# Tuning a minibinder against a helix-turn-helix protein

The target is a helix-turn-helix type 11 domain-containing protein from unclassified Candidatus Tectomicrobia, possibly just one domain of it.

Target sequence: MSTLAKARELLSEFDSQISSCMRELGSLRSQRGEIAKLVKRMGAGGGSANAKPGRRGRRGKRTNWGQVLAAMGKTFSLGELAKASGKSKLTVSQAVQKMKKDKKIAASGKRGVYKKV

Starting binder: SSEMEEKLLRELERQMREMRKMLIEKREEMRRDGKVSPEEFEDFLENMREMAAEMLEDFEEALKKQ

Predicted complex (target, then binder):
Amino acid sequence: MSTLAKARELLSEFDSQISSCMRELGSLRSQRGEIAKLVKRMGAGGGSANAKPGRRGRRGKRTNWGQVLAAMGKTFSLGELAKASGKSKLTVSQAVQKMKKDKKIAASGKRGVYKKV
Amino acid sequence: SSEMEEKLLRELERQMREMRKMLIEKREEMRRDGKVSPEEFEDFLENMREMAAEMLEDFEEALKKQ
Repeated sequence: MSTLAKARELLSEFDSQISSCMRELGSLRSQRGEIAKLVKRMGAGGGSANAKPGRRGRRGKRTNWGQVLAAMGKTFSLGELAKASGKSKLTVSQAVQKMKKDKKIAASGKRGVYKKV
Repeated sequence: SSEMEEKLLRELERQMREMRKMLIEKREEMRRDGKVSPEEFEDFLENMREMAAEMLEDFEEALKKQ
């Protein structure tokens, strides 16, 4: 089996794990939605009418770097973030500027080193 | 060369192991700890899928330069 075929199989297996998790979430949401409808019909107020329905969110909006940050320590460098994310330093640099703008991270006072906010 | 290709594959395998660890930890945070909502976990899963796709594209590009 070629090196490329091995790599594609590895990613396919990971994608299957993602799909399994997505199916689990779909089932939990279906169950939660049924309970919320019952509570709302009874007028108890526990089933908020604007509960988060799965339809509202569209997939593939944009890469959310906040989840990658969850794996980082209190401080980190662009190089460490690139290594953890698997992205180029250019891509990581652009993401860092966006996260700074969104106040998710801040410069630590050292060039190229950032901290979680 | 075949040596460089194997090196690239080993690095991809290492990266995928780290992503799998993050997946397992985040899933447990949702299932047992309650620290992660189902909605947050869904966003996390979408992000992981996109990151994996980009990693494969980068790997394919690196192979072409061999």

None of these binders has been made or tested, so every structure and binding effect is a prediction.

## Mutant 1

We begin with E42W, L45H, N47H and E50A. Binder E42 packs against target L25 and pairs with R29, while L45 rests on target I18, C21 and M22. N47 has no stable contact, and E50 grazes target R62.

This variant is predicted to engage the target far less strongly than the reference, our best design so far, which for now is the starting binder. No reliable pose emerges. A polar histidine on a hydrophobic patch and a lost salt bridge are plausible causes, but the swaps cannot be separated.

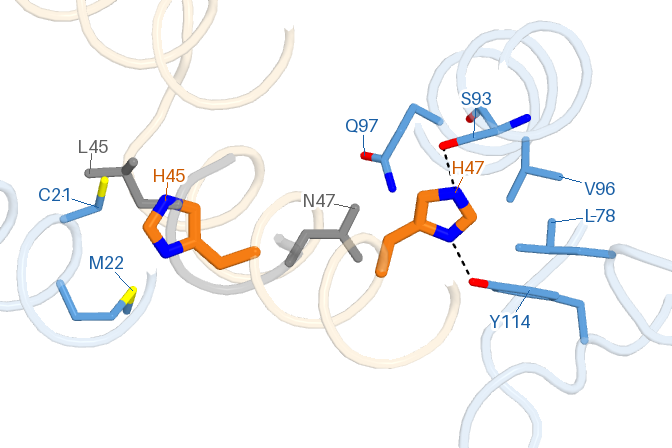
Binder swaps N47H and L45H with target residues including C21 and M22; old side chains are gray, new ones orange and target residues blue. In every panel, a dashed line is a polar contact in that particular model; the text follows the consensus of the predictions, so the two can differ.

## Mutant 2

F44L replaces a binder phenylalanine that has no lasting target contact. The swap doesn't move predicted binding appreciably, so the reference stays. L44 reaches target L90, away from the main site, but this contact seems to add little.

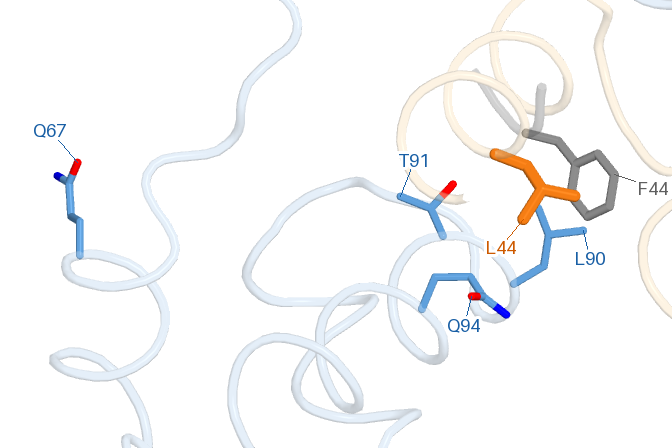
F44L with target Q67, L90, T91 and Q94.

## Mutant 3

Next come F41L, M51Q, E54V and E60I. Binder F41 lies against target C21, and E60 touches target L4 and pairs with R8. M51 and E54 make no steady contact.

Predicted binding is diminished. The binder shifts, L41 moves onto target L25, and I60 keeps L4 but cannot form a salt bridge. Binder R27 gains target S20, C21 and E24, while the L12 contact with target L11 and the E39 pairing with target R32 disappear. The losses may outweigh the gains.

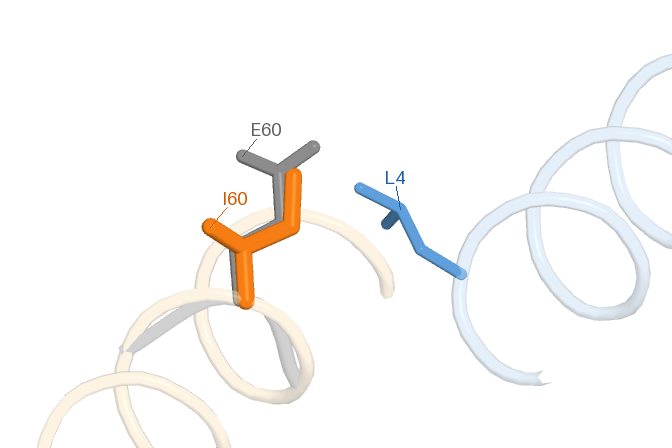
E60I beside target L4, with the old binder overlaid on the new pose.

## Mutant 4

This mutant combines K26R, P38S, F44L and F59Y. Binder K26 and F44 have no stable partners, P38 brushes target L25, R29 and R32, and F59 packs against target T3, L4 and A7.

The set is unfavorable for predicted binding. Yet S38 hydrogen-bonds to target R29, Y59 keeps its packing and hydrogen-bonds to target T3, and new salt bridges appear elsewhere. The contacts don't explain the decline. Remember that a polar group gives up water to bind, so a new hydrogen bond need not be a net gain.

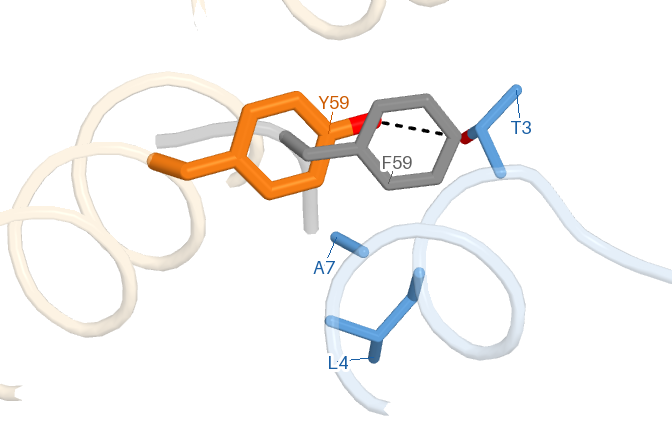
F59Y with target T3, L4 and A7.

## Mutant 5

A52P changes an alanine within the binder's second helix that sits against target F14. Compared with the reference, predicted binding is much weaker, and the binder cannot be placed with confidence. Proline lacks the backbone NH needed for helical hydrogen bonding, so it probably distorts the helix where it meets the target.

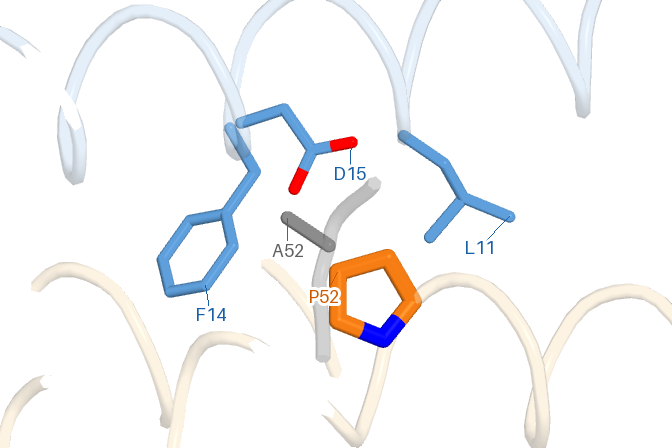
A52P with target L11, F14 and D15.

## Mutant 6

The swaps are L12I, L45T, E46D and A52V. Binder L12 touches target A7 and L11, L45 covers I18, C21 and M22, E46 skims M22 and R59, and A52 meets F14.

The variant is predicted to engage the target much less strongly than the reference, with no dependable pose. Isoleucine, threonine and valine branch at the beta carbon, which tends to suit helices less well than leucine or alanine. Position 45 also turns polar again, as in mutant 1, though neither mutant isolates that effect.

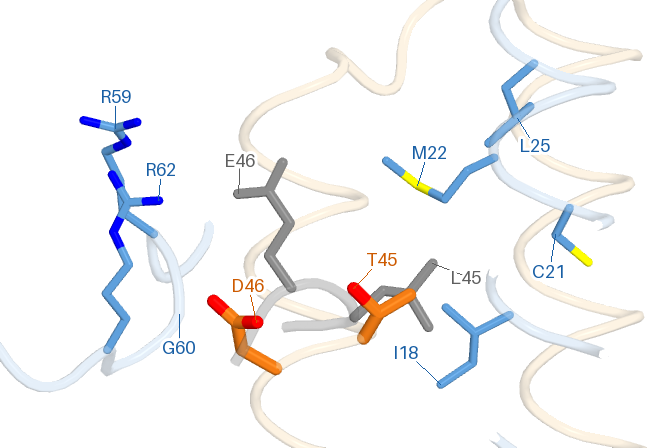
L45T and E46D with target residues including I18, C21, M22 and R59.

## Mutant 7

Consider E6D, F41L, E50M and L56V. Binder E6 and E50 only graze target T3 and R62, respectively. F41 contacts target C21, and L56 spans target A7, R8 and L11.

Together the swaps impair predicted binding. The shorter V56 retains only L11, and L41 again trades C21 for L25. The binder moves much as in mutant 3, with the same gains at its R27, and its L12, E13 and E39 lose contacts. F41L is common to both mutants and is a suspect, but thinner packing at position 56 may also matter.

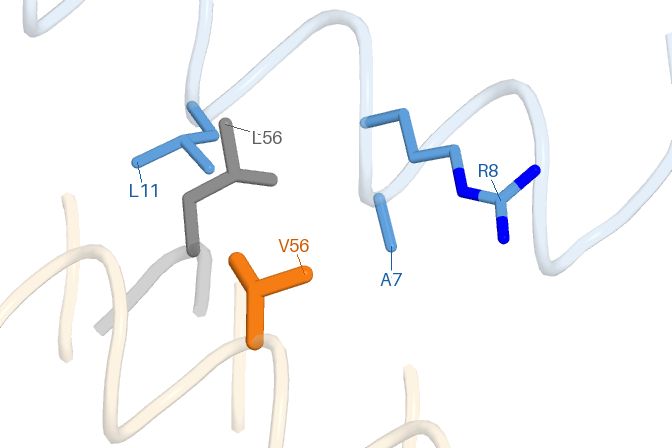
L56V with target A7, R8 and L11.

## Mutant 8

E40A removes a binder charge that has no steady partner on the target. Predicted binding is essentially preserved, and we keep the reference. A40 makes no stable contact either, and a new hydrogen bond from binder R20 to target Q17 brings no clear benefit.

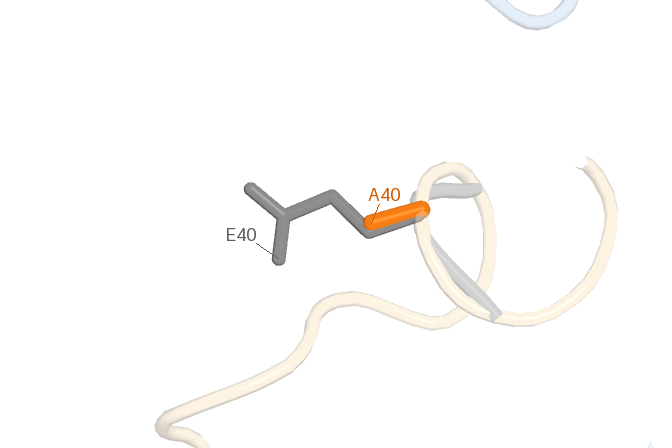
E40A with the old binder overlaid on the new pose and no target residue near enough to show.

## Mutant 9

Now take M19A, E39D, E40K and E42D. Binder M19 lies on target F14, E39 pairs with target R32, and E42 contacts target L25 and R29. E40 has no regular partner.

The combination is unfavorable for modelled binding. In the shifted pose, D39 and D42 both pair with target R29, and binder L56 leaves target L11. A19 still touches F14, but alanine offers that ring much less surface. Reduced hydrophobic packing is a reasonable guess at the cause.

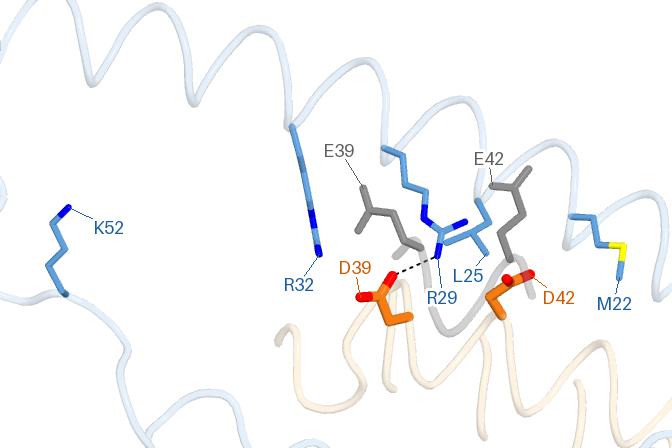
E42D and E39D with target residues including L25, R29 and R32.

## Mutant 10

L12F enlarges a first-helix binder residue that contacts target A7 and L11. Against the reference, predicted binding is about equivalent, and the swap is not kept. The binder adjusts so that F12 touches A7 and L10, apparently trading one target leucine for another.

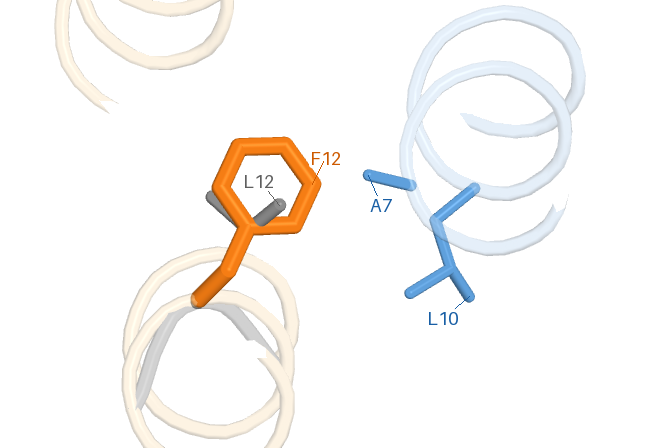
L12F with target A7 and L10, the old binder overlaid on the new pose.

## Mutant 11

Here we have E39D, E50A, L56F and E60I. Binder E39 pairs with target R32, E50 brushes R62, L56 covers A7, R8 and L11, and E60 contacts L4 and R8.

The variant is predicted to engage the target about as strongly as the reference, which stays. D39 switches to target R29, and F56 keeps the leucine's partners. The pose moves, I60 only grazes target L4, and binder F59 and L63 lose it altogether. The larger ring at 56 may compensate. Evidently the R8 salt bridge can be spared in this setting.

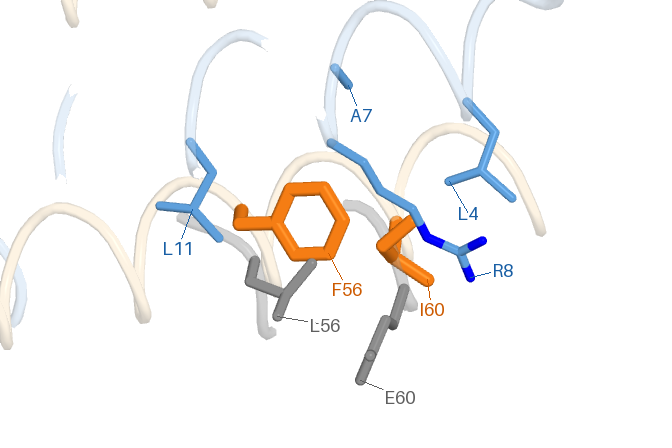
L56F and E60I with target L4, A7, R8 and L11.

## Mutant 12

E54V alters a second-helix binder residue without a stable target contact. It leaves predicted binding about where it was and is not adopted. After a shift, V54 skims target R111 and G112, probably too lightly to matter.

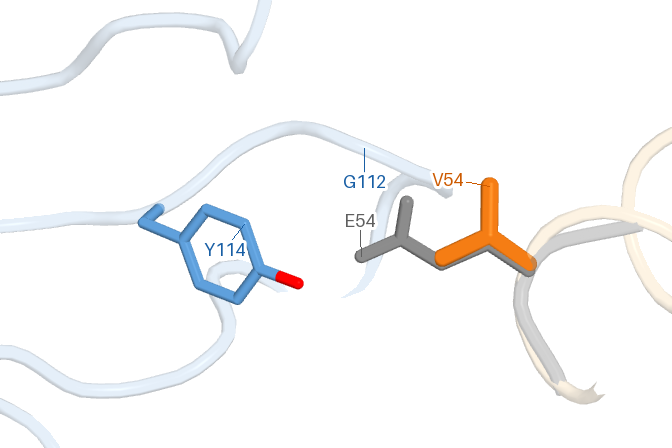
E54V with target G112 and Y114, the old binder overlaid on the new pose.

## Mutant 13

L63D puts an acid near the binder's C-terminus, where leucine packs against target L4. Predicted binding is diminished. The binder shifts and D63 only brushes target T3, although binder R27 gains a salt bridge to target E24. A carboxylate is a poor partner for leucine, so the lost hydrophobic contact is the likely cost.

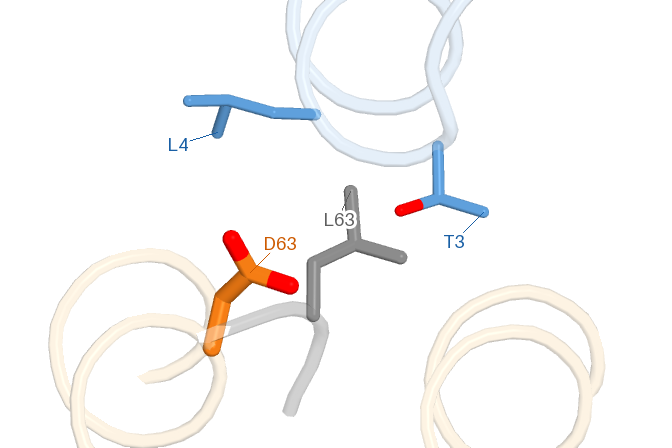
L63D with target T3 and L4.

## Mutant 14

P38M replaces a proline at the start of the binder's second helix, in only glancing contact with target L25, R29 and R32.

The swap is favorable for predicted binding, and this mutant becomes the reference. M38 packs against target L25, L28, R29 and R32. As the pose adjusts, binder R20 hydrogen-bonds to target Q17 and binder R27 pairs with target E24. Both bonds also appeared in mutant 4, which carried serine here and fared worse. The likelier explanation is that methionine's long, flexible side chain covers the leucines and the nonpolar stems of the arginines.

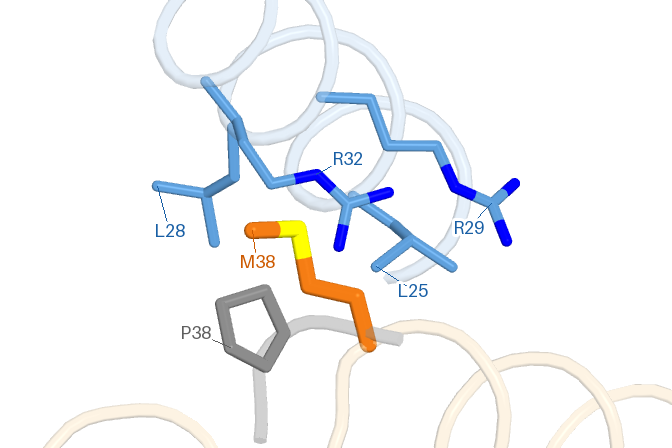
P38M with target L25, L28, R29 and R32.

## Mutant 15

L12F returns, now alongside M38, where binder L12 contacts target A7, L10 and L11. Predicted binding is roughly equivalent to that of the new reference, so leucine stays. F12 touches A7 and L10, and in the shifted pose binder M16 also loses target L11. The ring seems to be tolerated without fitting any better.

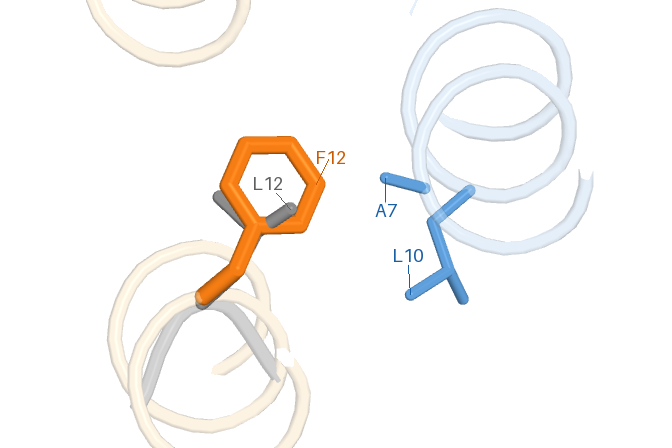
L12F in the M38 binder with target A7 and L10, the old binder overlaid on the new pose.

## Mutant 16

The swaps are E28R, R32V, E39D and E46I. The binder's E28 and R32 have no steady target contacts. Its E39 pairs with the target's own R32, and its E46 grazes target M22.

This variant is predicted to engage the target more strongly than the reference and takes its place, carrying all four swaps forward with M38. D39 pairs with target R29, and binder R31 gains packing on target L28. R28 and V32 make no stable contact, and I46 still only grazes M22. These small changes don't clearly explain the gain, and E39D has already appeared in weaker and neutral mutants, so no single swap earns the credit.

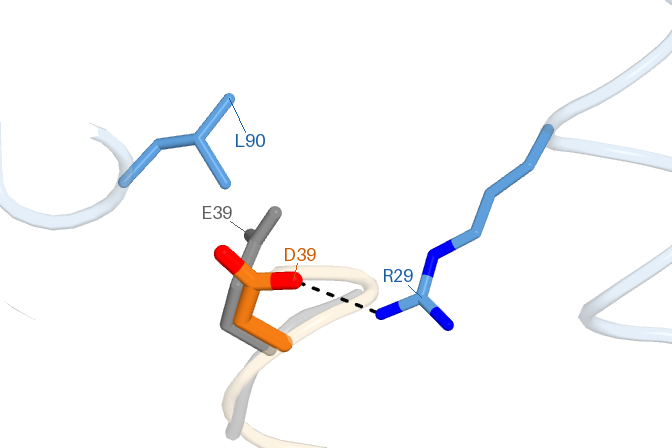
E39D with target R29 and L90, the old binder overlaid on the new pose.

## Mutant 17

L9F, E13Q, M19F and R27H all lie in the binder's first helix. L9 contacts target T3, K6 and A7, E13 rests on L10, M19 meets F14, and R27 pairs with E24.

The set doesn't noticeably move predicted binding, and the reference stands. Both phenylalanines keep the old partners, Q13 loosens from target L10, and H27 hydrogen-bonds to and packs against target E24. With the shift, binder E42 gains target M22 while binder L23 loses target C21. Gains and losses may cancel.

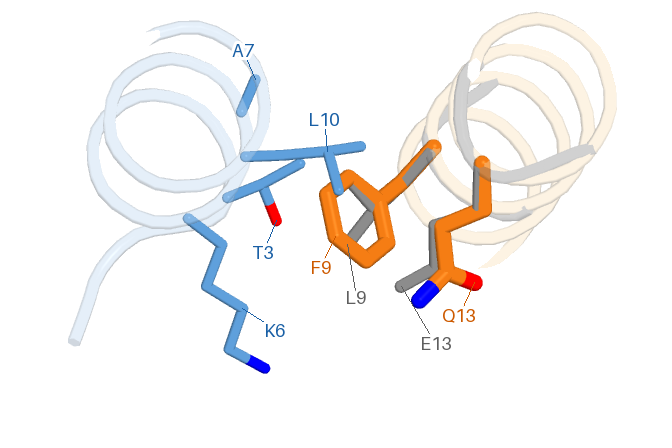
L9F and E13Q with target T3, K6, A7 and L10, the old binder overlaid on the new pose.

## Mutant 18

L23F enlarges a binder leucine that sits against target Q17, I18 and C21. Predicted binding is sharply diminished. F23 retains only C21, and binder E13, R20 and M30 lose their packing on target L10, Q17 and L28. The rigid ring probably fits this spot badly and loosens contacts along the helix.

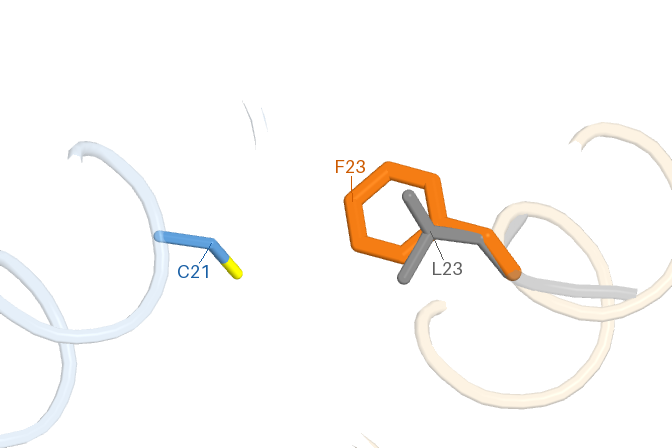
L23F with target C21, the old binder overlaid on the new pose.

## Mutant 19

M19F, on its own, changes a binder methionine that lies against target F14. It is about neutral for predicted binding and is not kept. F19 holds F14 and reaches target A71. In the shifted pose, binder R14 hydrogen-bonds to the target backbone at A70 and M72 but also approaches positively charged target K116, which may offset any gain.

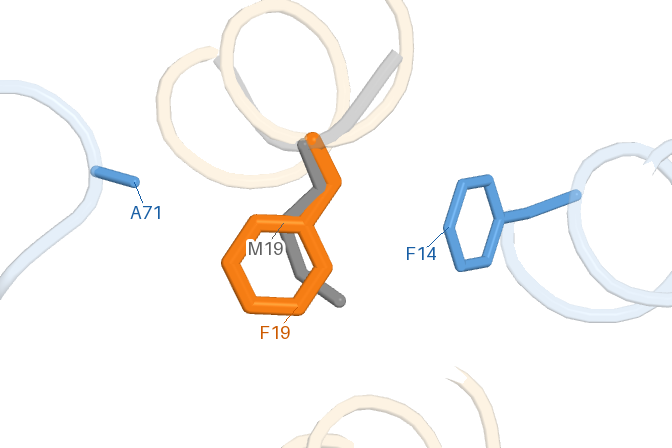
M19F with target F14 and A71, the old binder overlaid on the new pose.

## What this target wants

The best design is mutant 16, which carries E28R, R32V, P38M, E39D and E46I. It has a confidently modelled interface and is predicted to bind far better than the starting binder.

Final binder: SSEMEEKLLRELERQMREMRKMLIEKRREMRVDGKVSMDEFEDFLINMREMAAEMLEDFEEALKKQ

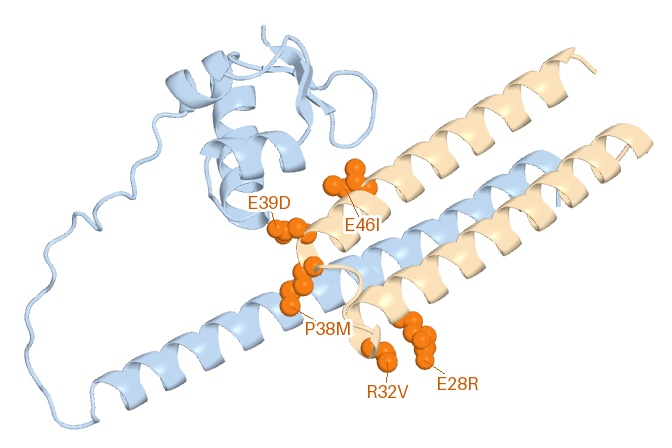
The final complex, with the target pale blue, the binder pale orange and side chains that differ from the start as orange spheres.

The predictions favor two binder helices covering a largely hydrophobic stripe along the target's N-terminal helix. At one end, binder L9, L12, L56, F59 and L63 cover target L4, A7 and L11. In the middle, binder M16, M19, M48 and A52 surround target F14, while L23, F41 and L45 cover the patch around I18 and C21. At the other end, a long nonpolar side chain at binder position 38 reaches target L25 and L28, and methionine there is the only swap that improves predicted binding on its own.

Complementary charges border the stripe. Binder R27 and R31 pair with target E24, D39 and E42 with target R29, R49 with target D15, and E60 with target R8. Extra polar bonds alone do not reliably help.

The predictions tolerate phenylalanine at binder positions 12 and 19 and, within combinations, at 9 and 56. Single swaps at 40, 44 and 54 change little. The clearest things to avoid are phenylalanine at 23, proline at 52 and aspartate at 63. Polar residues at 45, leucine at 41 and smaller side chains at 19 or 56 also look risky, though that evidence comes only from combined swaps.